Interviewer: The target is an HTH arsR-type domain-containing protein, with this sequence: MTGGKKNPGVQKTAKTAVRGAKRQKQDALTVARAGLPDDETLYSLAEFFNLFGDTTRVKILCALFRSELCVGDIAELLNLTQSAASHQLRMLRNGKLVKFRREGKTVYYSLDDAHVVSIIGQGMNHVTE

The starting design is a 63-residue minibinder: SLSKEELKAEIKSSLAQFNALMERLKERLAKATSEEEAKKTASKMKALGEFMDSYKVWAARQQ

Predicted starting complex, target first:
Amino acid sequence: MTGGKKNPGVQKTAKTAVRGAKRQKQDALTVARAGLPDDETLYSLAEFFNLFGDTTRVKILCALFRSELCVGDIAELLNLTQSAASHQLRMLRNGKLVKFRREGKTVYYSLDDAHVVSIIGQGMNHVTE
Amino acid sequence: SLSKEELKAEIKSSLAQFNALMERLKERLAKATSEEEAKKTASKMKALGEFMDSYKVWAARQQ
């Protein structure tokens, strides 16, 4: 049943079309693969965005737009226990989304830098479009 | 990190974007053809307005 494989006129046309479509898909795949950052960078980026993928953490970040707040203020404002607020603030601090300073006996939290605000702002633009 | 000049430009650009979106939402609300569309649009305007107020407070602290 192999004689049909060497009928270039018909099979060549069909094989050329299939091979052309496969090559075009391979070119697109090659371009896509070349554009991907390495896995370690993608993992770090995903972990970074996961910090924003929580309503409680986004509420904390938004609350900090207007003022620095201590753990007690954040817990009260968002109806969290002190333990829950502390946990969330530790996650945000470890992810460099918030920073703190000490004033006497009180520790105040604030947004780490302008990138945090820019990311939230772009997210707000998107969800309100 | 951004320089102070770059940060001022970013703030100005962001506020322009927020204002432009608010104007589009106002127009969409005025042209809404259903109660559902009007309610969704009004809710978005409220959320955006509250966020813009907070953003402006933050922006003022950067100067």

Where do they meet?

Designer: Two binder helices lie across the target's Phe65, Arg66 and the stretch from Ala114 to Glu129. All structures and outcomes here are computed, with no experiment behind them.

Interviewer: The first trial changes the binder's Leu21 to Asn, Leu25 to Arg and Ser54 to Ala. Leu21 rests on the target's Asn125, Thr128 and Glu129, Leu25 grazes Thr128, and Ser54 hydrogen-bonds to Arg66. What happens to binding?

Designer: It is predicted to improve greatly, making this the working design. Asn21 hydrogen-bonds to Asn125 and Thr128, Arg25 lies against Glu129, and the binder's Arg24 gains a salt bridge to Glu129. Ala54 keeps contact with Arg66 without the hydrogen bond. Polar side chains probably suit the target's polar end, though no mutation is isolated.

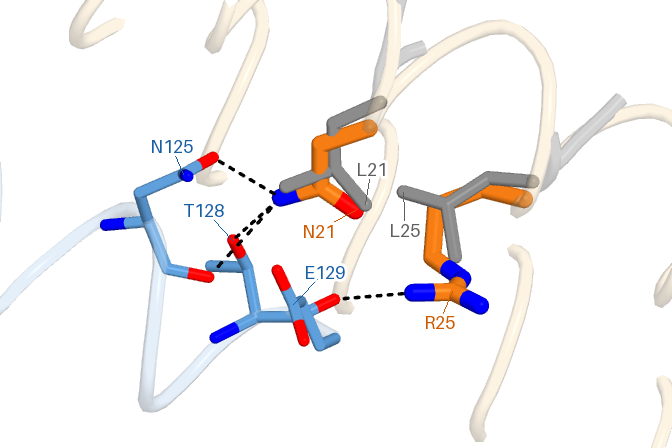
Leu21 to Asn and Leu25 to Arg near Asn125, Thr128 and Glu129, with old side chains gray, new ones orange and target residues blue. Here and below, any dashes link polar atoms that lie close in one sampled model; the discussion ignores those that don't recur across predictions.

Interviewer: Take Glu10 to Arg, Asp53 to Asn and Arg61 to Asn. Glu10 hydrogen-bonds to the target's Ser118, Asp53 brushes Arg66, and Arg61 bonds to the Phe65 and Arg66 backbone. Stronger or weaker?

Designer: Predicted to be weaker. Both positions 10 and 61 lose their hydrogen bonds; asparagine is probably too short to reach that backbone.

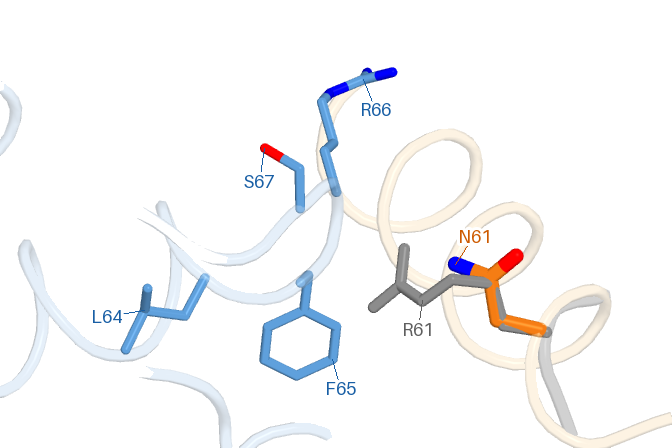
Arg61 to Asn beside Phe65 and Arg66.

Interviewer: Do Leu2 to Asn and Ala54 to Gln sacrifice strength? Leu2 skims the target's Ala114 and His115; Ala54 sits against Arg66.

Designer: Yes, predicted strength falls. Asn2 makes no lasting contact, and Gln54 leans on Phe65 instead of Arg66. That spot may prefer a small residue.

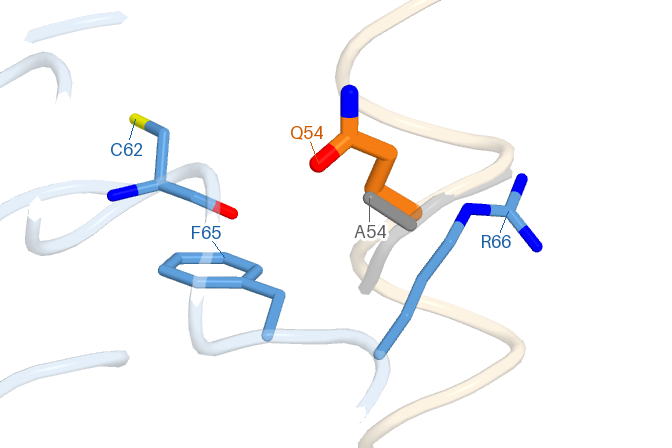
Ala54 to Gln near Phe65 and Arg66.

Interviewer: What happens with Asp53 to His, at the edge of Arg66, and Trp58 to Phe? Trp58 covers the target's Phe65, Ala114 and Val117.

Designer: Predicted binding gets much weaker, with no reliable placement of the binder. A smaller ring may cover that hydrophobic patch poorly.

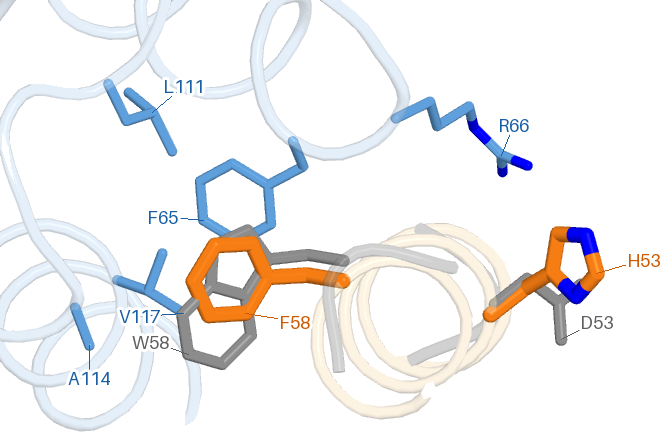
Trp58 to Phe and Asp53 to His near Phe65, Arg66 and Val117.

Interviewer: Consider Glu10 to Lys, Asn21 to Asp, Glu50 to Asp and Trp58 to Ser. The old residues meet Ser118, Asn125, the edge of Arg66 and the hydrophobic patch, respectively. Stronger or weaker?

Designer: Far weaker in the prediction, and the complex is uncertain. Serine would leave the patch bare, and Asp21 might repel Glu129.

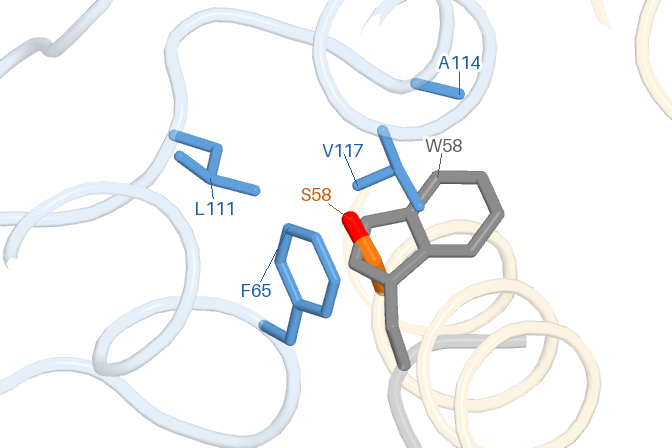
Trp58 to Ser beside Phe65, Ala114 and Val117.

Interviewer: Do Leu48 to Lys and Asp53 to Gly cost strength? Leu48 rests on the target's Thr128; Asp53 just reaches Arg66.

Designer: Yes, a large predicted loss, with no clear binding position. Lysine puts charge into a nonpolar contact, and glycine may loosen the helix.

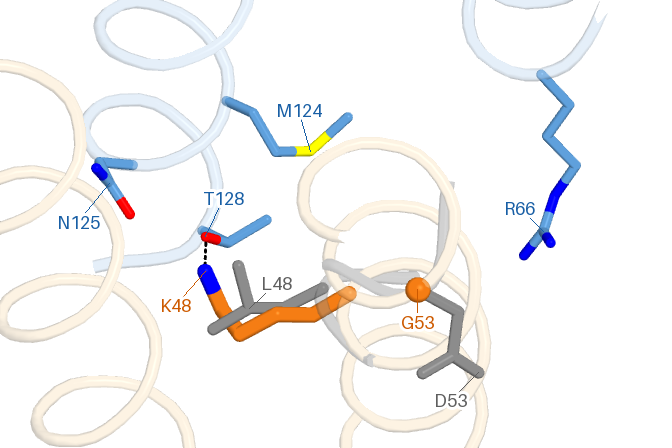
Leu48 to Lys and Asp53 to Gly near Thr128 and Arg66.

Interviewer: What about Lys44 to Ser with Trp58 to Val? Lys44 touches the target's Thr128 and bonds to Glu129's backbone, while Trp58 covers its patch.

Designer: Predicted binding drops sharply, and no arrangement is convincing. Both replacements probably lack the reach, although valine is hydrophobic.

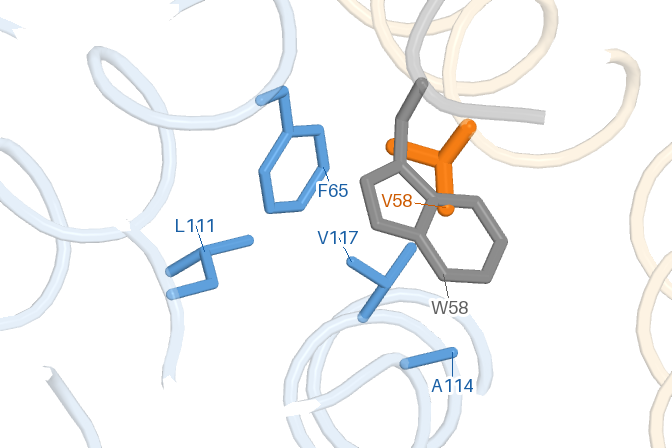
Trp58 to Val beside Phe65, Ala114 and Val117.

Interviewer: And Asp53 to Ala, by Arg66, with Trp58 to Arg, over Phe65 and Val117: stronger or weaker?

Designer: Predicted to be much weaker, without a dependable fit. Arginine is large, but its charge likely suits this greasy surface badly.

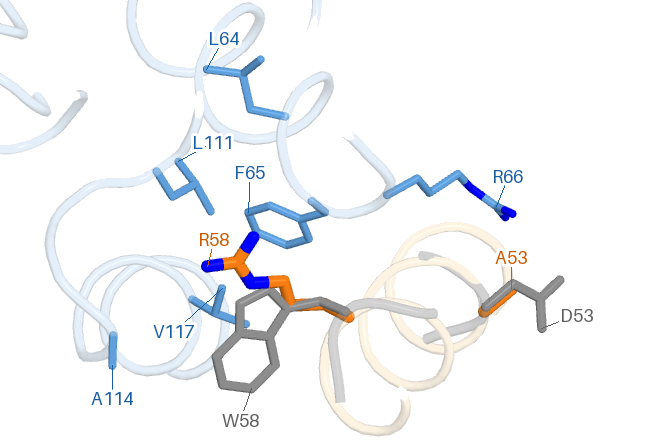
Trp58 to Arg and Asp53 to Ala near Phe65, Arg66 and Val117.

Interviewer: Do Phe18 to Tyr, Lys44 to Gln, Leu48 to Phe and Arg61 to Gln sacrifice strength? Phe18 lies on the target's Gly121 and Asn125, Lys44 and Leu48 on Thr128, and Arg61 on the backbone around Arg66.

Designer: Yes, heavily in the prediction, leaving the placement unresolved. The glutamines may forfeit backbone hydrogen bonds, but blame can't be apportioned.

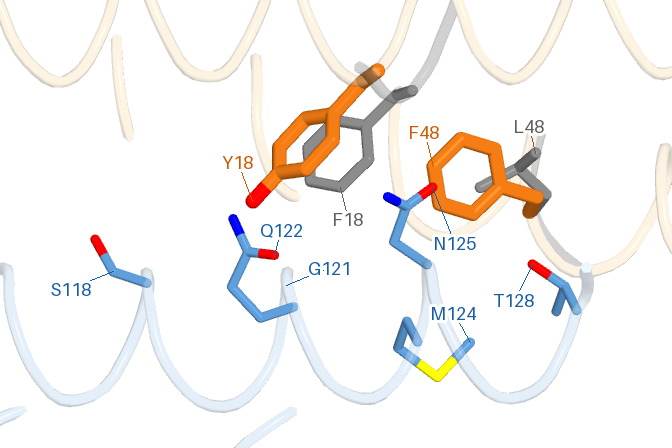
Phe18 to Tyr and Leu48 to Phe near Gly121, Asn125 and Thr128.

Interviewer: What happens with Arg24 to Val, Arg25 to Lys, Ala54 to Pro and Arg61 to Lys? The first two meet the target's Glu129, the others Arg66.

Designer: Predicted binding gets far weaker. Val24 loses the salt bridge, and Lys61 keeps its bond to Arg66 but not Phe65. Lys25 gains one to Thr128's backbone. Pro54 touches Phe65 and Arg66, but may strain its helix.

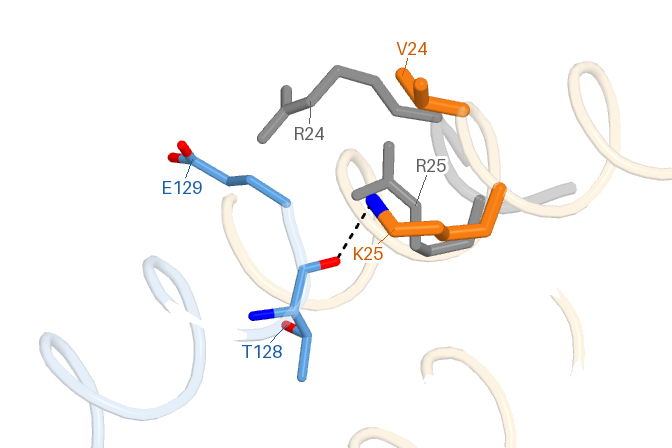
Arg24 to Val and Arg25 to Lys beside Thr128 and Glu129.

Interviewer: Take Leu2 to Pro, Ala16 to Asp, Phe18 to Tyr and Tyr55 to Leu. Leu2 skims Ala114, Ala16 has no steady partner, Phe18 lies on Gly121 and Asn125, and Tyr55 on Val117. Stronger or weaker?

Designer: Predicted to be stronger, so this becomes the working design. Tyr18 adds a hydrogen bond to Gly121's backbone, and the binder's Glu50 gains one to Arg66, while Glu10 loses Ser118. Pro2 and Asp16 stay clear, and Leu55 makes only light contact. Tyr18 may help, but it also appeared in a much weaker combination.

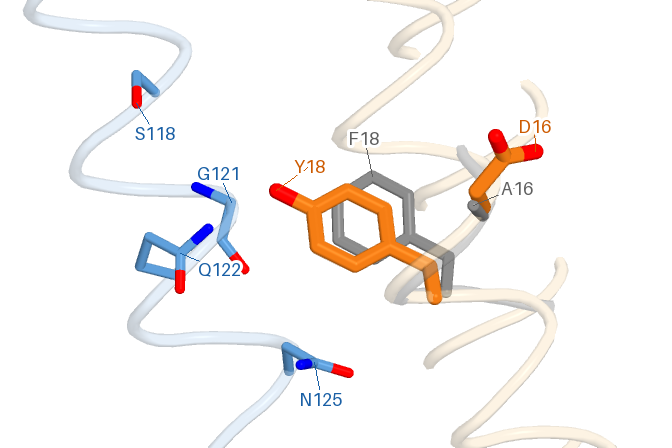
Phe18 to Tyr and Ala16 to Asp, with Gly121 and Asn125.

Interviewer: Do Gln17 to Met, Arg24 to Lys, Leu48 to Trp and Phe51 to Val cost strength? Gln17 bonds to the target's Gln122, Arg24 pairs with Glu129, Leu48 meets Thr128, and Phe51 nestles among Phe65, Ile120, Gly121 and Met124.

Designer: Yes, predicted strength plunges, with no trustworthy complex. Valine may underfill that hollow, and tryptophan may crowd Thr128.

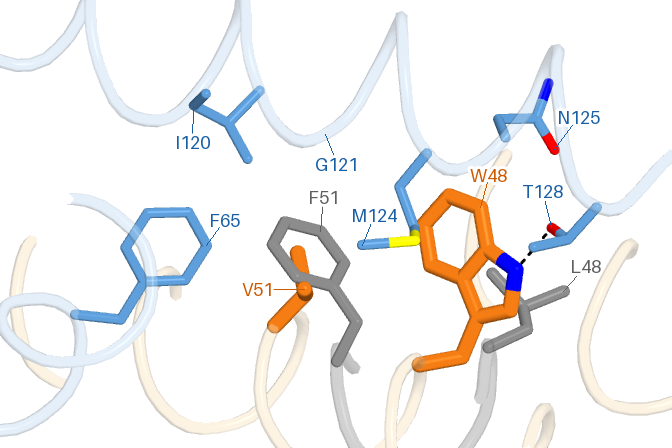
Phe51 to Val and Leu48 to Trp near Phe65, Met124 and Thr128.

Interviewer: What happens with Tyr18 to Phe, Arg25 to Leu, Val57 to Lys and Arg61 to Ala? Tyr18 bonds to Gly121, Arg25 touches Glu129, Val57 rests on Arg66, and Arg61 grips the backbone from Leu64 to Arg66.

Designer: Predicted binding weakens greatly, and the docking is uncertain. Phe18 and Ala61 cannot make those side-chain hydrogen bonds, and Lys57 may repel Arg66.

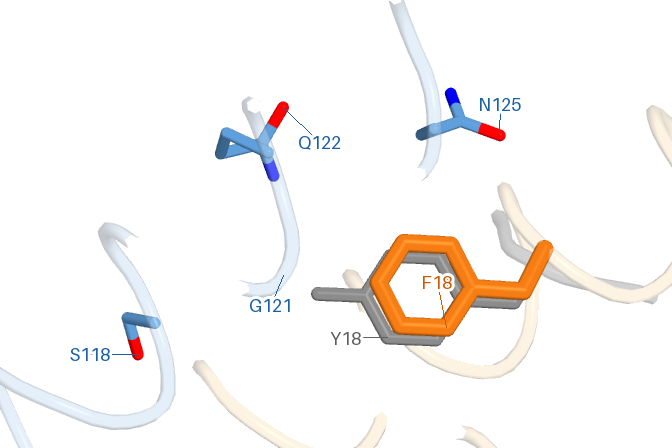
Tyr18 to Phe beside Gly121 and Asn125.

Interviewer: Now Glu10 to Asp and Arg28 to Val, where neither old residue steadily touches the target. Stronger or weaker?

Designer: Predicted to be stronger, and both enter the working design. Neither new residue holds a contact either. Asn21 rests more steadily on Asn125, but the contacts don't really explain the gain.

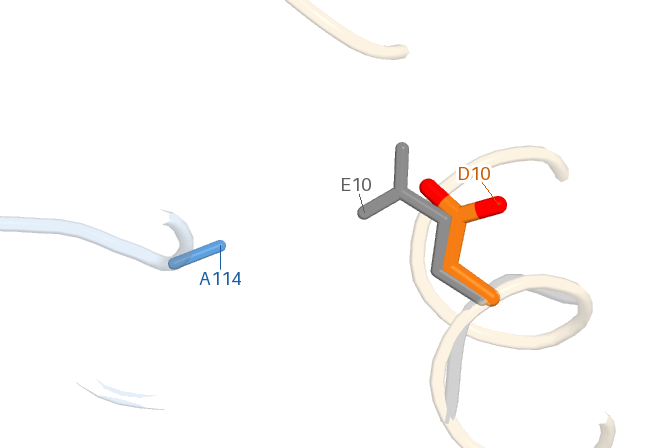
Glu10 to Asp, with the target's Ala114.

Interviewer: Do Gln17 to Leu, Phe51 to Lys and Asp53 to Ala sacrifice strength? Gln17 bonds to Gln122, Phe51 fills its hollow, and Asp53 brushes Arg66.

Designer: Yes, the predicted loss is large, and no fit is reliable. Lys51 would bury a charge, and Leu17 cannot supply the hydrogen bond.

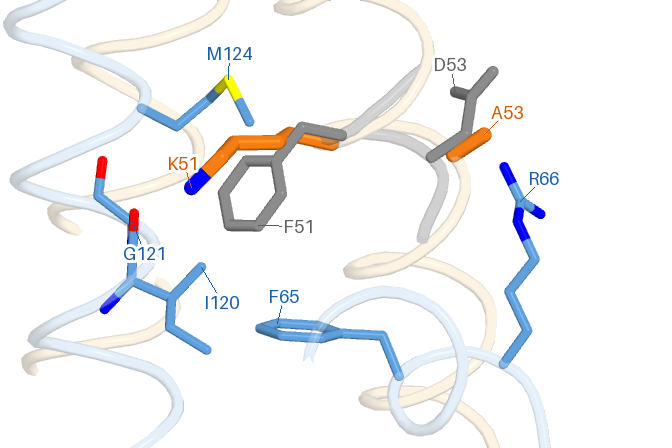
Phe51 to Lys and Asp53 to Ala, overlaid on the earlier design's pose near Phe65, Arg66 and Met124.

Interviewer: What happens with Arg24 to Gln and Arg25 to Lys, where both arginines meet the target's Glu129?

Designer: Predicted binding gets weaker. Lys25 again bonds to Thr128's backbone, but Gln24 loses the salt bridge and Asn21 rests less on Asn125. As with valine, losing the charge at 24 is the likely cost.

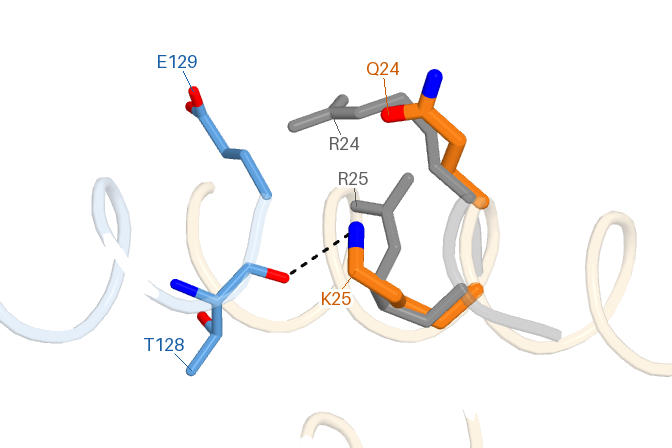
Arg24 to Gln and Arg25 to Lys beside Thr128 and Glu129.

Interviewer: Which design comes out best?

Designer: The working design from the fourteenth trial, with a confidently modelled interface and far better predicted binding than the start. It carries Pro2, Asp10, Asp16, Tyr18, Asn21, Arg25, Val28, Ala54 and Leu55: SPSKEELKADIKSSLDQYNANMERRKEVLAKATSEEEAKKTASKMKALGEFMDALKVWAARQQ

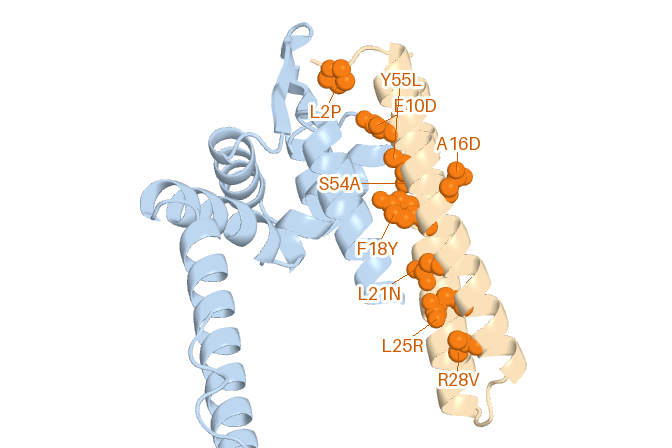
The final complex, with the target pale blue, the binder pale orange and side chains changed from the start as orange spheres.

Interviewer: What does this target want from a binder?

Designer: The predictions favor large aromatics on its hydrophobic surface: Trp58 over Phe65, Ala114 and Val117, Phe51 against Ile120 and Met124, and Tyr18 over Gly121. At the polar end, they favor Asn21 bonding to Asn125 and Thr128, with Arg24, Arg25 and Lys44 around Glu129 and Leu48 on Thr128. Near Arg66, they favor small Ala54 and a long Arg61 that reaches the backbone. They disfavor shrinking or charging positions 51 and 58, neutralizing 24, shortening 61, and putting glycine or proline mid-helix. Every trial combines mutations, so each preference remains an inference.